The binder covers a largely helical surface of an EF-hand domain-containing protein from Flavobacterium, where a patch of aromatic side chains is bordered by charged and polar ones. It is an 81-residue minibinder with three helices, the first of which lies along this surface. All structures and binding outcomes here are computed, not measured.

Target sequence: MNKVMRLPFFTLLFICCTNSVKVQAQTSADSDLQLKELLFRKYKREVQAYDKKKFDALFFEFFQKQKDQNSTLTKEEFYTYTTKIAAYSEKLGMLYKNQKEEAQRTKQEWLDKSYSDYLQSKKH

Starting binder: SEEEERISRWLRMMSLLMRKMEALMRLRRRLREAEPGSEEAEELEEEIRRLERELAEAFREFLRSNPEDIREEIEEFLEED

Backbone model:
Amino acid sequence: MNKVMRLPFFTLLFICCTNSVKVQAQTSADSDLQLKELLFRKYKREVQAYDKKKFDALFFEFFQKQKDQNSTLTKEEFYTYTTKIAAYSEKLGMLYKNQKEEAQRTKQEWLDKSYSDYLQSKKH
Amino acid sequence: SEEEERISRWLRMMSLLMRKMEALMRLRRRLREAEPGSEEAEELEEEIRRLERELAEAFREFLRSNPEDIREEIEEFLEED
Repeated sequence: MNKVMRLPFFTLLFICCTNSVKVQAQTSADSDLQLKELLFRKYKREVQAYDKKKFDALFFEFFQKQKDQNSTLTKEEFYTYTTKIAAYSEKLGMLYKNQKEEAQRTKQEWLDKSYSDYLQSKKH
Repeated sequence: SEEEERISRWLRMMSLLMRKMEALMRLRRRLREAEPGSEEAEELEEEIRRLERELAEAFREFLRSNPEDIREEIEEFLEED
């Protein structure tokens, strides 16, 4: 009696683990996309006012924080940097029409960066 | 035209610096997972040093386009390595 009851629990545990992984991954990706869109809209106008000096300082600050092995950005901090860089890339494509295609590719590259990938490269 | 080439080069330099940093972080992760003193660890350490030199050189090229006060901050950062 007791030993027969364990088989359903193992099956349920396996299904739950599989579903939890899929739901967790989908939920994280959905929330990441929502956060990126929010941050891009929030900072687009500010970044459009950046001159080259201010943008270079932002990019260098982000790079310093990535290189520092003793600190880890939060998800919001990481996506704040990547979305601001994406917004500046979009601005460059608007100002320099001959570079619009390359600027759009750069914008998308920065929007597509993943916090989970950042965490994996940073820890362990 | 010349400014367009500067903008294009600058966009490519940002991508290059980021790719090199990401590669460096992946190598550092692999080194932490490798057995200390192993042949794998020694090979990873050598590759990390090579990539660090490449990254420093790429950053110095990026510095040429920066205002002087930002350049000084970047140079201090590079010397700490």

Each variant is compared with the parent sequence, the best design up to that point. Substitutions are always in the binder.

## Met25 and Leu78

What does Met25Leu/Leu78Asn do? Met25, in the first helix, rests against the target's Ser121 and Lys122, while Leu78, in the third, has no lasting contact. Computed binding goes up, and both substitutions enter the parent sequence. Leu25 keeps only the Ser121 contact and Asn78 makes none, so the contacts do not explain the gain.

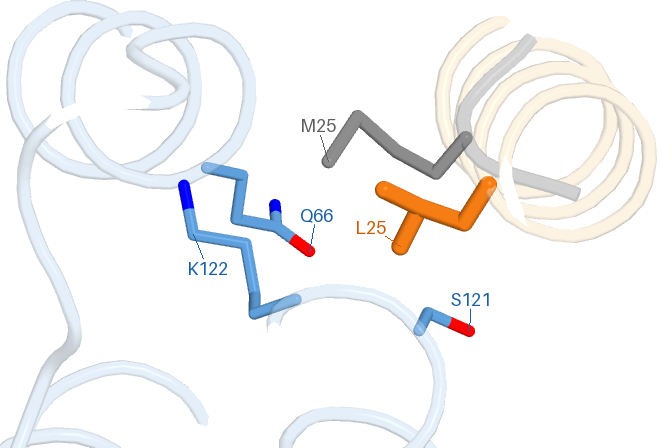
Met25Leu beside target Gln66, Ser121 and Lys122, with the old side chain gray, the new one orange and target residues blue. The close-ups each come from a single predicted structure, whose polar contacts are dashed; the discussion ignores those that don't recur across predictions.

## Arg12 and Glu73

How does Arg12His/Glu73Gln fare? Arg12 has a backbone hydrogen bond with the target's Glu102, and Glu73 lies off the interface. The pair is predicted to be harmless but no improvement, so the parent stays. His12 only grazes Glu102 and Gln73 remains out of contact, which suggests that the original bond contributes little.

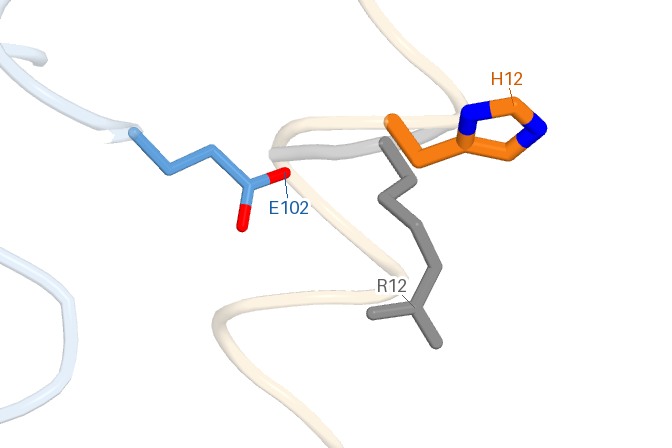
Arg12His near target Glu102.

## Leu25 and Asp69

What follows from Leu25Arg/Asp69Thr? Leu25 leans on the target's Ser121, while Asp69, in the third helix, has no regular partner. The calculation disfavors this variant. Arg25 hydrogen-bonds to target Gln66 and Ser121, Thr69 stays clear, and binder Arg19 gains a salt bridge to target Glu109. However, binder Arg28 loses its hold on target Lys67 and Gln69, perhaps because a second arginine one turn away displaces it.

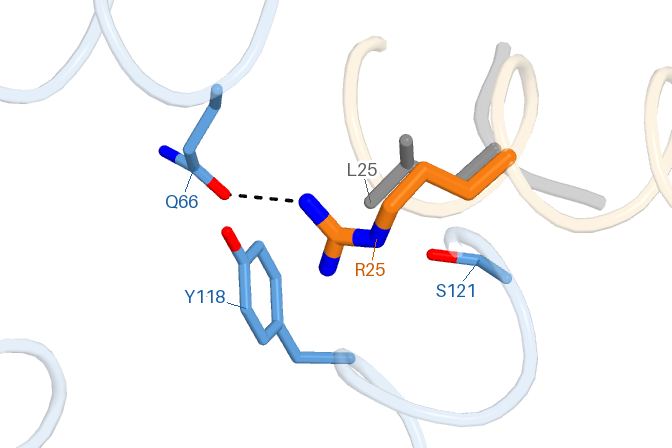
Leu25Arg among target Gln66, Tyr118 and Ser121.

## Arg32 and Phe77

What is the effect of Arg32His/Phe77Val? Arg32 hydrogen-bonds to the backbone of target Gln120 and lies along Lys123 and His124. Phe77 has no persistent contact in this parent. Computed binding goes down. His32 reaches only the target's His124, and Val77 touches nothing on the target. Histidine may be too short to span the target's tail, though shrinking Phe77 could also loosen the binder's own fold.

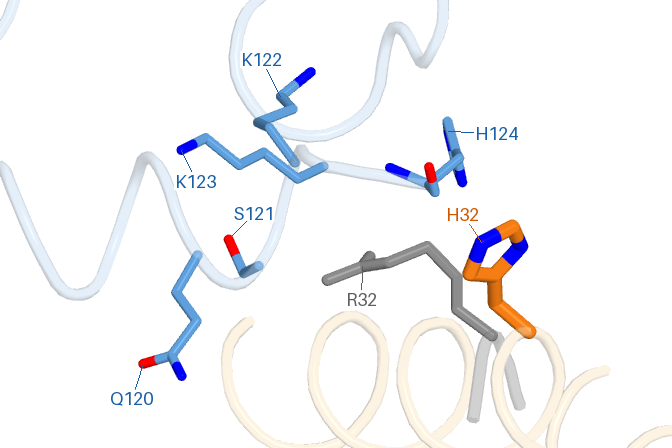
Arg32His beside the target's tail, Gln120 to His124.

## Leu11 and Met21

What happens with Leu11Ile/Met21Ala? Both sit in the first helix, Leu11 against target Glu102, Ala103 and Thr106, and Met21 against Phe63 and Gln66. The pair is predicted to be very harmful, and the binder can no longer be placed reliably. Isoleucine branches closer to the backbone and alanine removes most of methionine's reach, so either could spoil the fit.

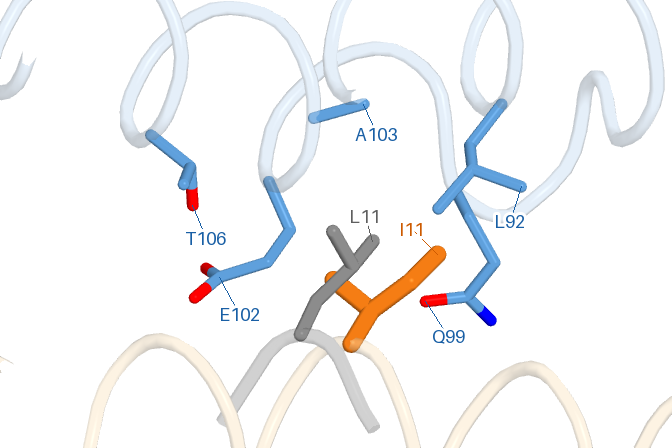
Leu11Ile among target Leu92, Gln99, Glu102, Ala103 and Thr106.

## Ser15

How does Ser15Asp compare with the parent? Ser15, in the first helix, hydrogen-bonds to the target's Glu109. The substitution is disfavored by the calculation. Asp15 brings a negative charge close to that glutamate, so repulsion probably replaces a useful bond.

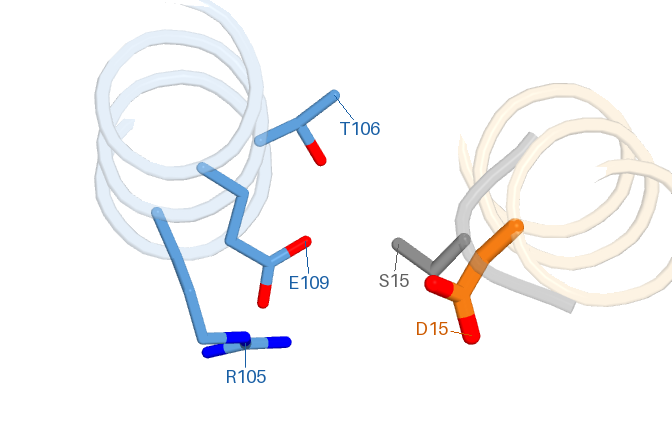
Ser15Asp near target Arg105, Thr106 and Glu109.

## Arg28 and Phe62

What comes of Arg28Lys/Phe62Glu? Arg28 hydrogen-bonds to the backbone of target Lys67 and touches Gln69. The binder's Phe62, in the second helix, meets the target's Phe59. Computed binding goes down steeply, with no trustworthy docked structure. Putting a charge against the aromatic patch is a plausible cause, although the lysine's share is unknown.

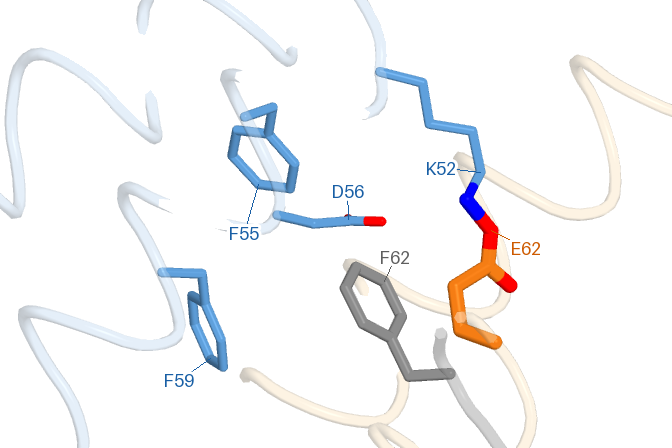
Phe62Glu near target Lys52, Phe55, Asp56 and Phe59.

## Glu4

What does Glu4Val change? Near the start of the first helix, Glu4 lies against the target's Asn98 and hydrogen-bonds to it. The substitution is predicted to be harmful. Val4 touches target Asn98 and Gln99, but its side chain cannot hydrogen-bond, which likely makes it a poorer match for this polar loop.

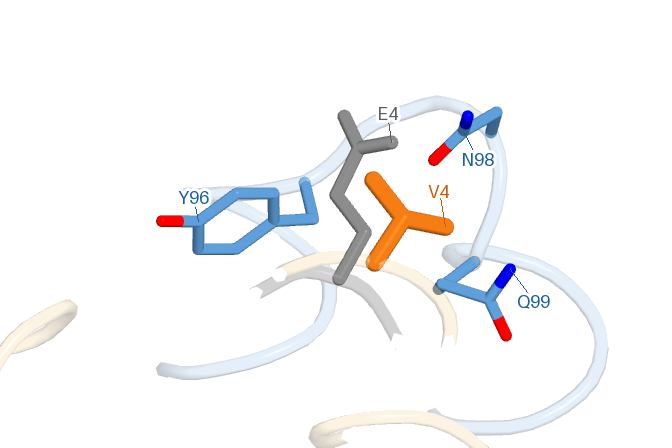
Glu4Val beside target Tyr96, Asn98 and Gln99.

## Glu22 and Leu63

How does the binder respond to Glu22Gly/Leu63Arg? Glu22 forms a salt bridge with target Lys113, and the binder's Leu63, in the second helix, rests on target Asp56. The calculation strongly disfavors the variant and finds no dependable binding arrangement. Glycine removes the bridge and tends to weaken helices, while arginine may disturb the packing around position 63. Their effects cannot be separated.

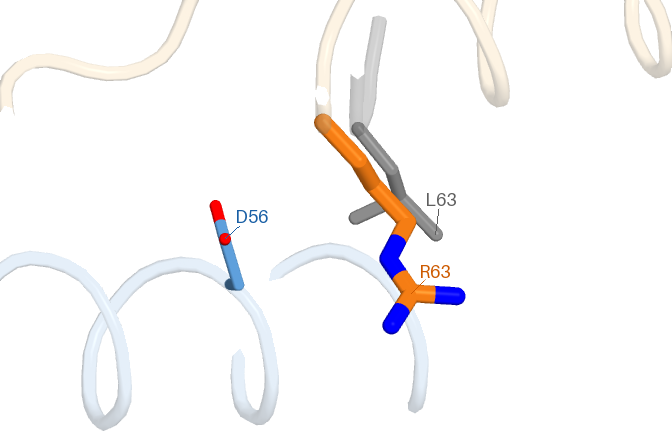
Leu63Arg next to target Asp56.

## Glu4 and Glu22

What about reversing two charges with Glu4Arg/Glu22Arg? Glu4 bonds to the target's Asn98, and Glu22 pairs with its Lys113. Computed binding goes down. Arg4 shifts to target Gln99, making a backbone hydrogen bond, while Arg22 sits near the equally positive Lys113. Both the repulsion and the missing Asn98 bond, which Val4 also lacks, may contribute.

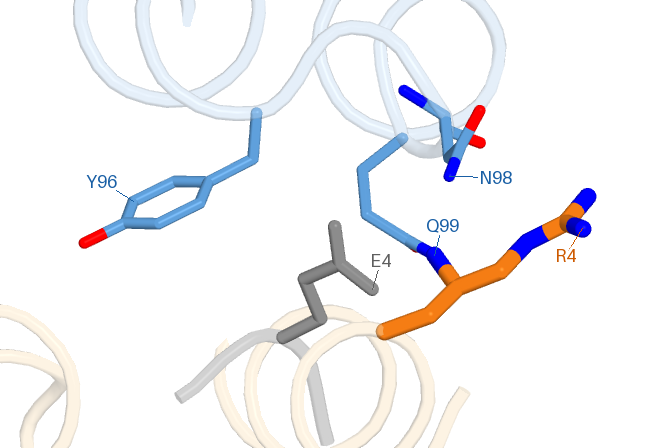
Glu4Arg beside target Tyr96, Asn98 and Gln99.

## Asp81

What does Asp81Gln do at the binder's C-terminus? In this parent, Asp81 has no consistent partner on the target. The substitution is predicted to be helpful and joins the parent sequence. Gln81 has no partner either. It removes a negative charge, but the contacts offer no explanation.

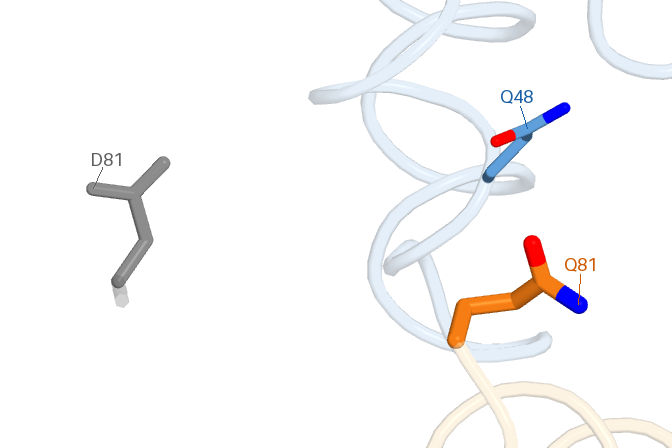
Asp81Gln with target Gln48, the old binder superimposed on the new pose.

## Ile7 and Leu17

Where does Ile7Leu/Leu17Ala lead? In the first helix, Ile7 fits against target Tyr96 and Gln99, and Leu17 against target Phe59 and Phe63. Computed binding goes down sharply. Leu7 retains only Tyr96 and Ala17 only Phe59. Nearby, binder Leu11 loses target Thr106, Arg12 loses a salt bridge to Glu102, and Ser15 its bond to Glu109. Poorer nonpolar packing may unseat this whole stretch of helix.

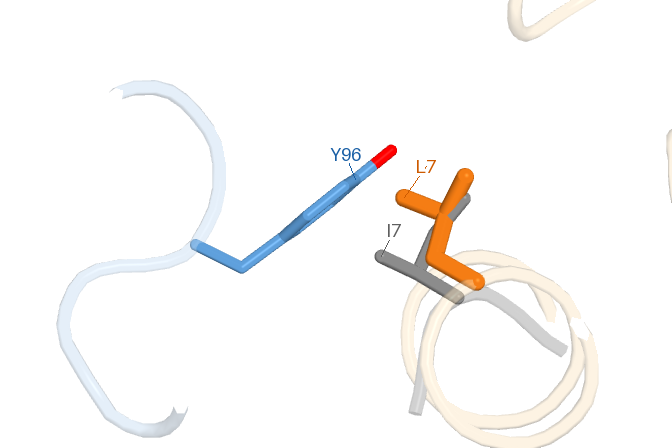
Ile7Leu at target Tyr96, the old binder superimposed on the new pose.

## Ser15 again

How does Ser15Phe fare? The parent's serine hydrogen-bonds to target Glu109. Phenylalanine is predicted to be very harmful, leaving the binder's position uncertain. The ring cannot make that bond and probably crowds the target's helix. Together with Ser15Asp, this suggests a site for a small, neutral hydrogen-bond donor.

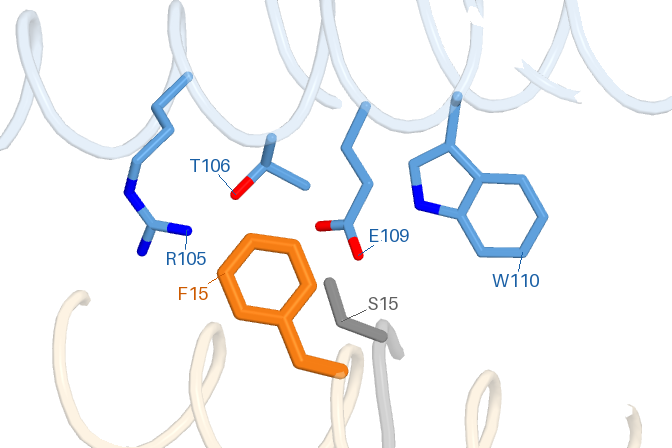
Ser15Phe near target Arg105, Thr106, Glu109 and Trp110, the variant superimposed on the earlier design's pose.

## Arg28 and Glu33

What results from Arg28Gln/Glu33Gln, late in the first helix? Arg28 bonds to the backbone of target Lys67 and touches Gln69, while Glu33 only brushes target His124. The calculation strongly favors the pair, and both are carried forward. Gln28 keeps the Gln69 contact without the backbone bond, and Gln33 settles against His124. Binder Leu25 now reaches target Gln66, and Arg32 gains hydrogen bonds to Gln69 and the Lys123 backbone. Neutral neighbors may let Arg32 sit better, though neither substitution is tested alone.

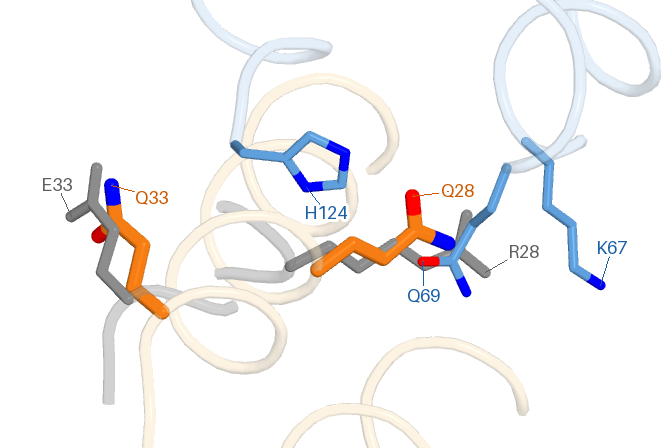
Arg28Gln/Glu33Gln with target Lys67, Gln69 and His124.

## Phe62 and Ser65

What does Phe62Leu/Ser65Ile do in the second helix? The binder's Phe62 lies against the target's Phe59, and Ser65 is out of contact. The variant is predicted to be harmful. Leu62 still meets Phe59 and Ile65 finds no partner. Binder Glu52 gains a salt bridge to target Lys67, but Arg32 loses its bond to Gln69. Leucine may cover the target's ring less fully than phenylalanine does, though Ile65 could share the blame.

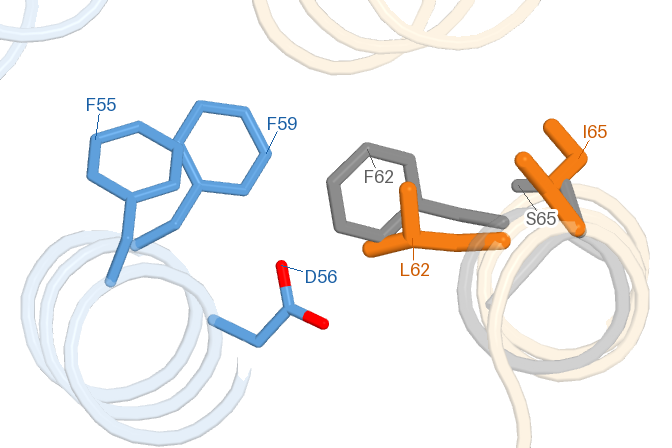
Phe62Leu/Ser65Ile with target Phe55, Asp56 and Phe59.

## Met21 and Leu55

How does Met21Thr/Leu55Ile turn out? Met21 stretches across target Phe63, Gln66 and Lys67, while Leu55, in the second helix, has no stable contact here. Computed binding goes down by a wide margin. Ile55 now touches target Phe63, but Thr21 no longer reaches Lys67 and binder Leu25 loses Gln66. As with the Ala21 variant, a shorter side chain may leave this site underfilled, although both variants carry a second substitution.

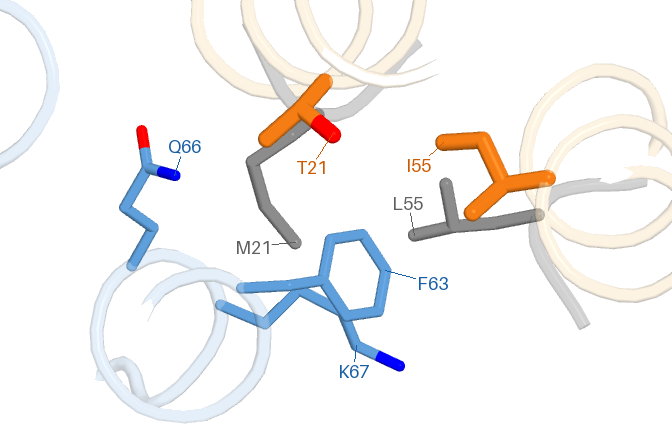
Met21Thr/Leu55Ile with target Phe63, Gln66 and Lys67.

## Glu52 and Ile70

What happens with Glu52Ala/Ile70Thr? The binder's Glu52, in the second helix, skims target Lys67, and Ile70, in the third, stays off the target. The pair is strongly disfavored by the calculation. Neither new residue holds a contact, and binder Arg29 loses target Ser121. These small changes hardly explain so large a drop, though threonine might weaken the binder's own core.

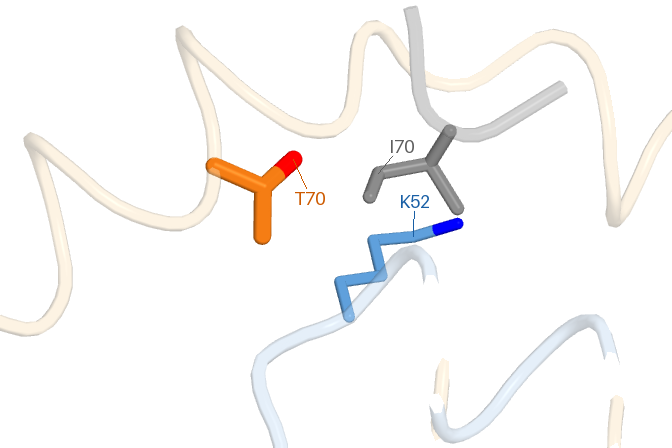
Ile70Thr with target Lys52, the old binder superimposed on the new pose.

## What the predictions favor

The best design carries Met25Leu/Arg28Gln/Glu33Gln/Leu78Asn/Asp81Gln. Its modelled interface is confident, and its predicted binding is far better than the starting binder's.

Best binder: SEEEERISRWLRMMSLLMRKMEALLRLQRRLRQAEPGSEEAEELEEEIRRLERELAEAFREFLRSNPEDIREEIEEFNEEQ

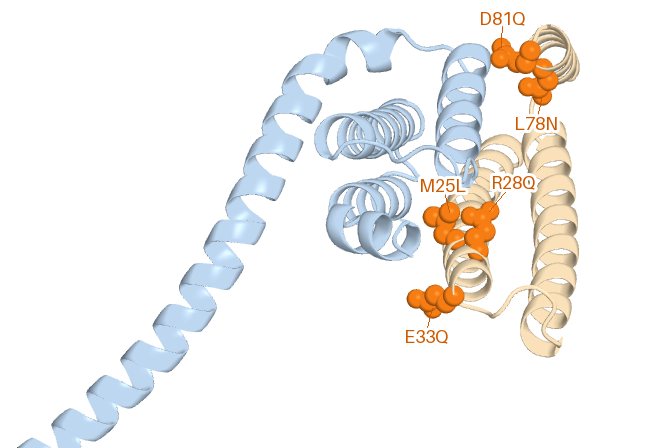
The final complex, with the target pale blue, the binder pale orange and side chains that differ from the start as orange spheres.

The predictions favor a first helix with large nonpolar side chains. The binder's Trp10, Met14, Leu17, Met18 and Met21 cover the target's aromatic patch, including Phe55, Phe59, Phe62 and Phe63, supported by the binder's own Phe59 and Phe62 from the second helix. Binder Ile7 and Leu11 extend the packing to target Tyr96 and Ala103. Trp10, Met14, Met18 and binder Phe59 are never varied, so their importance is inferred from contacts alone.

Around this center, the predictions favor matched polar partners: binder Glu4 for target Asn98, a small Ser15 for Glu109, and an acidic Glu22 for Lys113. Near the target's tail, they favor Leu25 and a long Arg32 flanked by neutral glutamines at 28 and 33.

They disfavor like charges facing target Glu109 or Lys113, bulk at binder position 15, and variants that shorten or add charge to the nonpolar center. Residues off the interface also deserve care, since computed binding can shift without any new contact.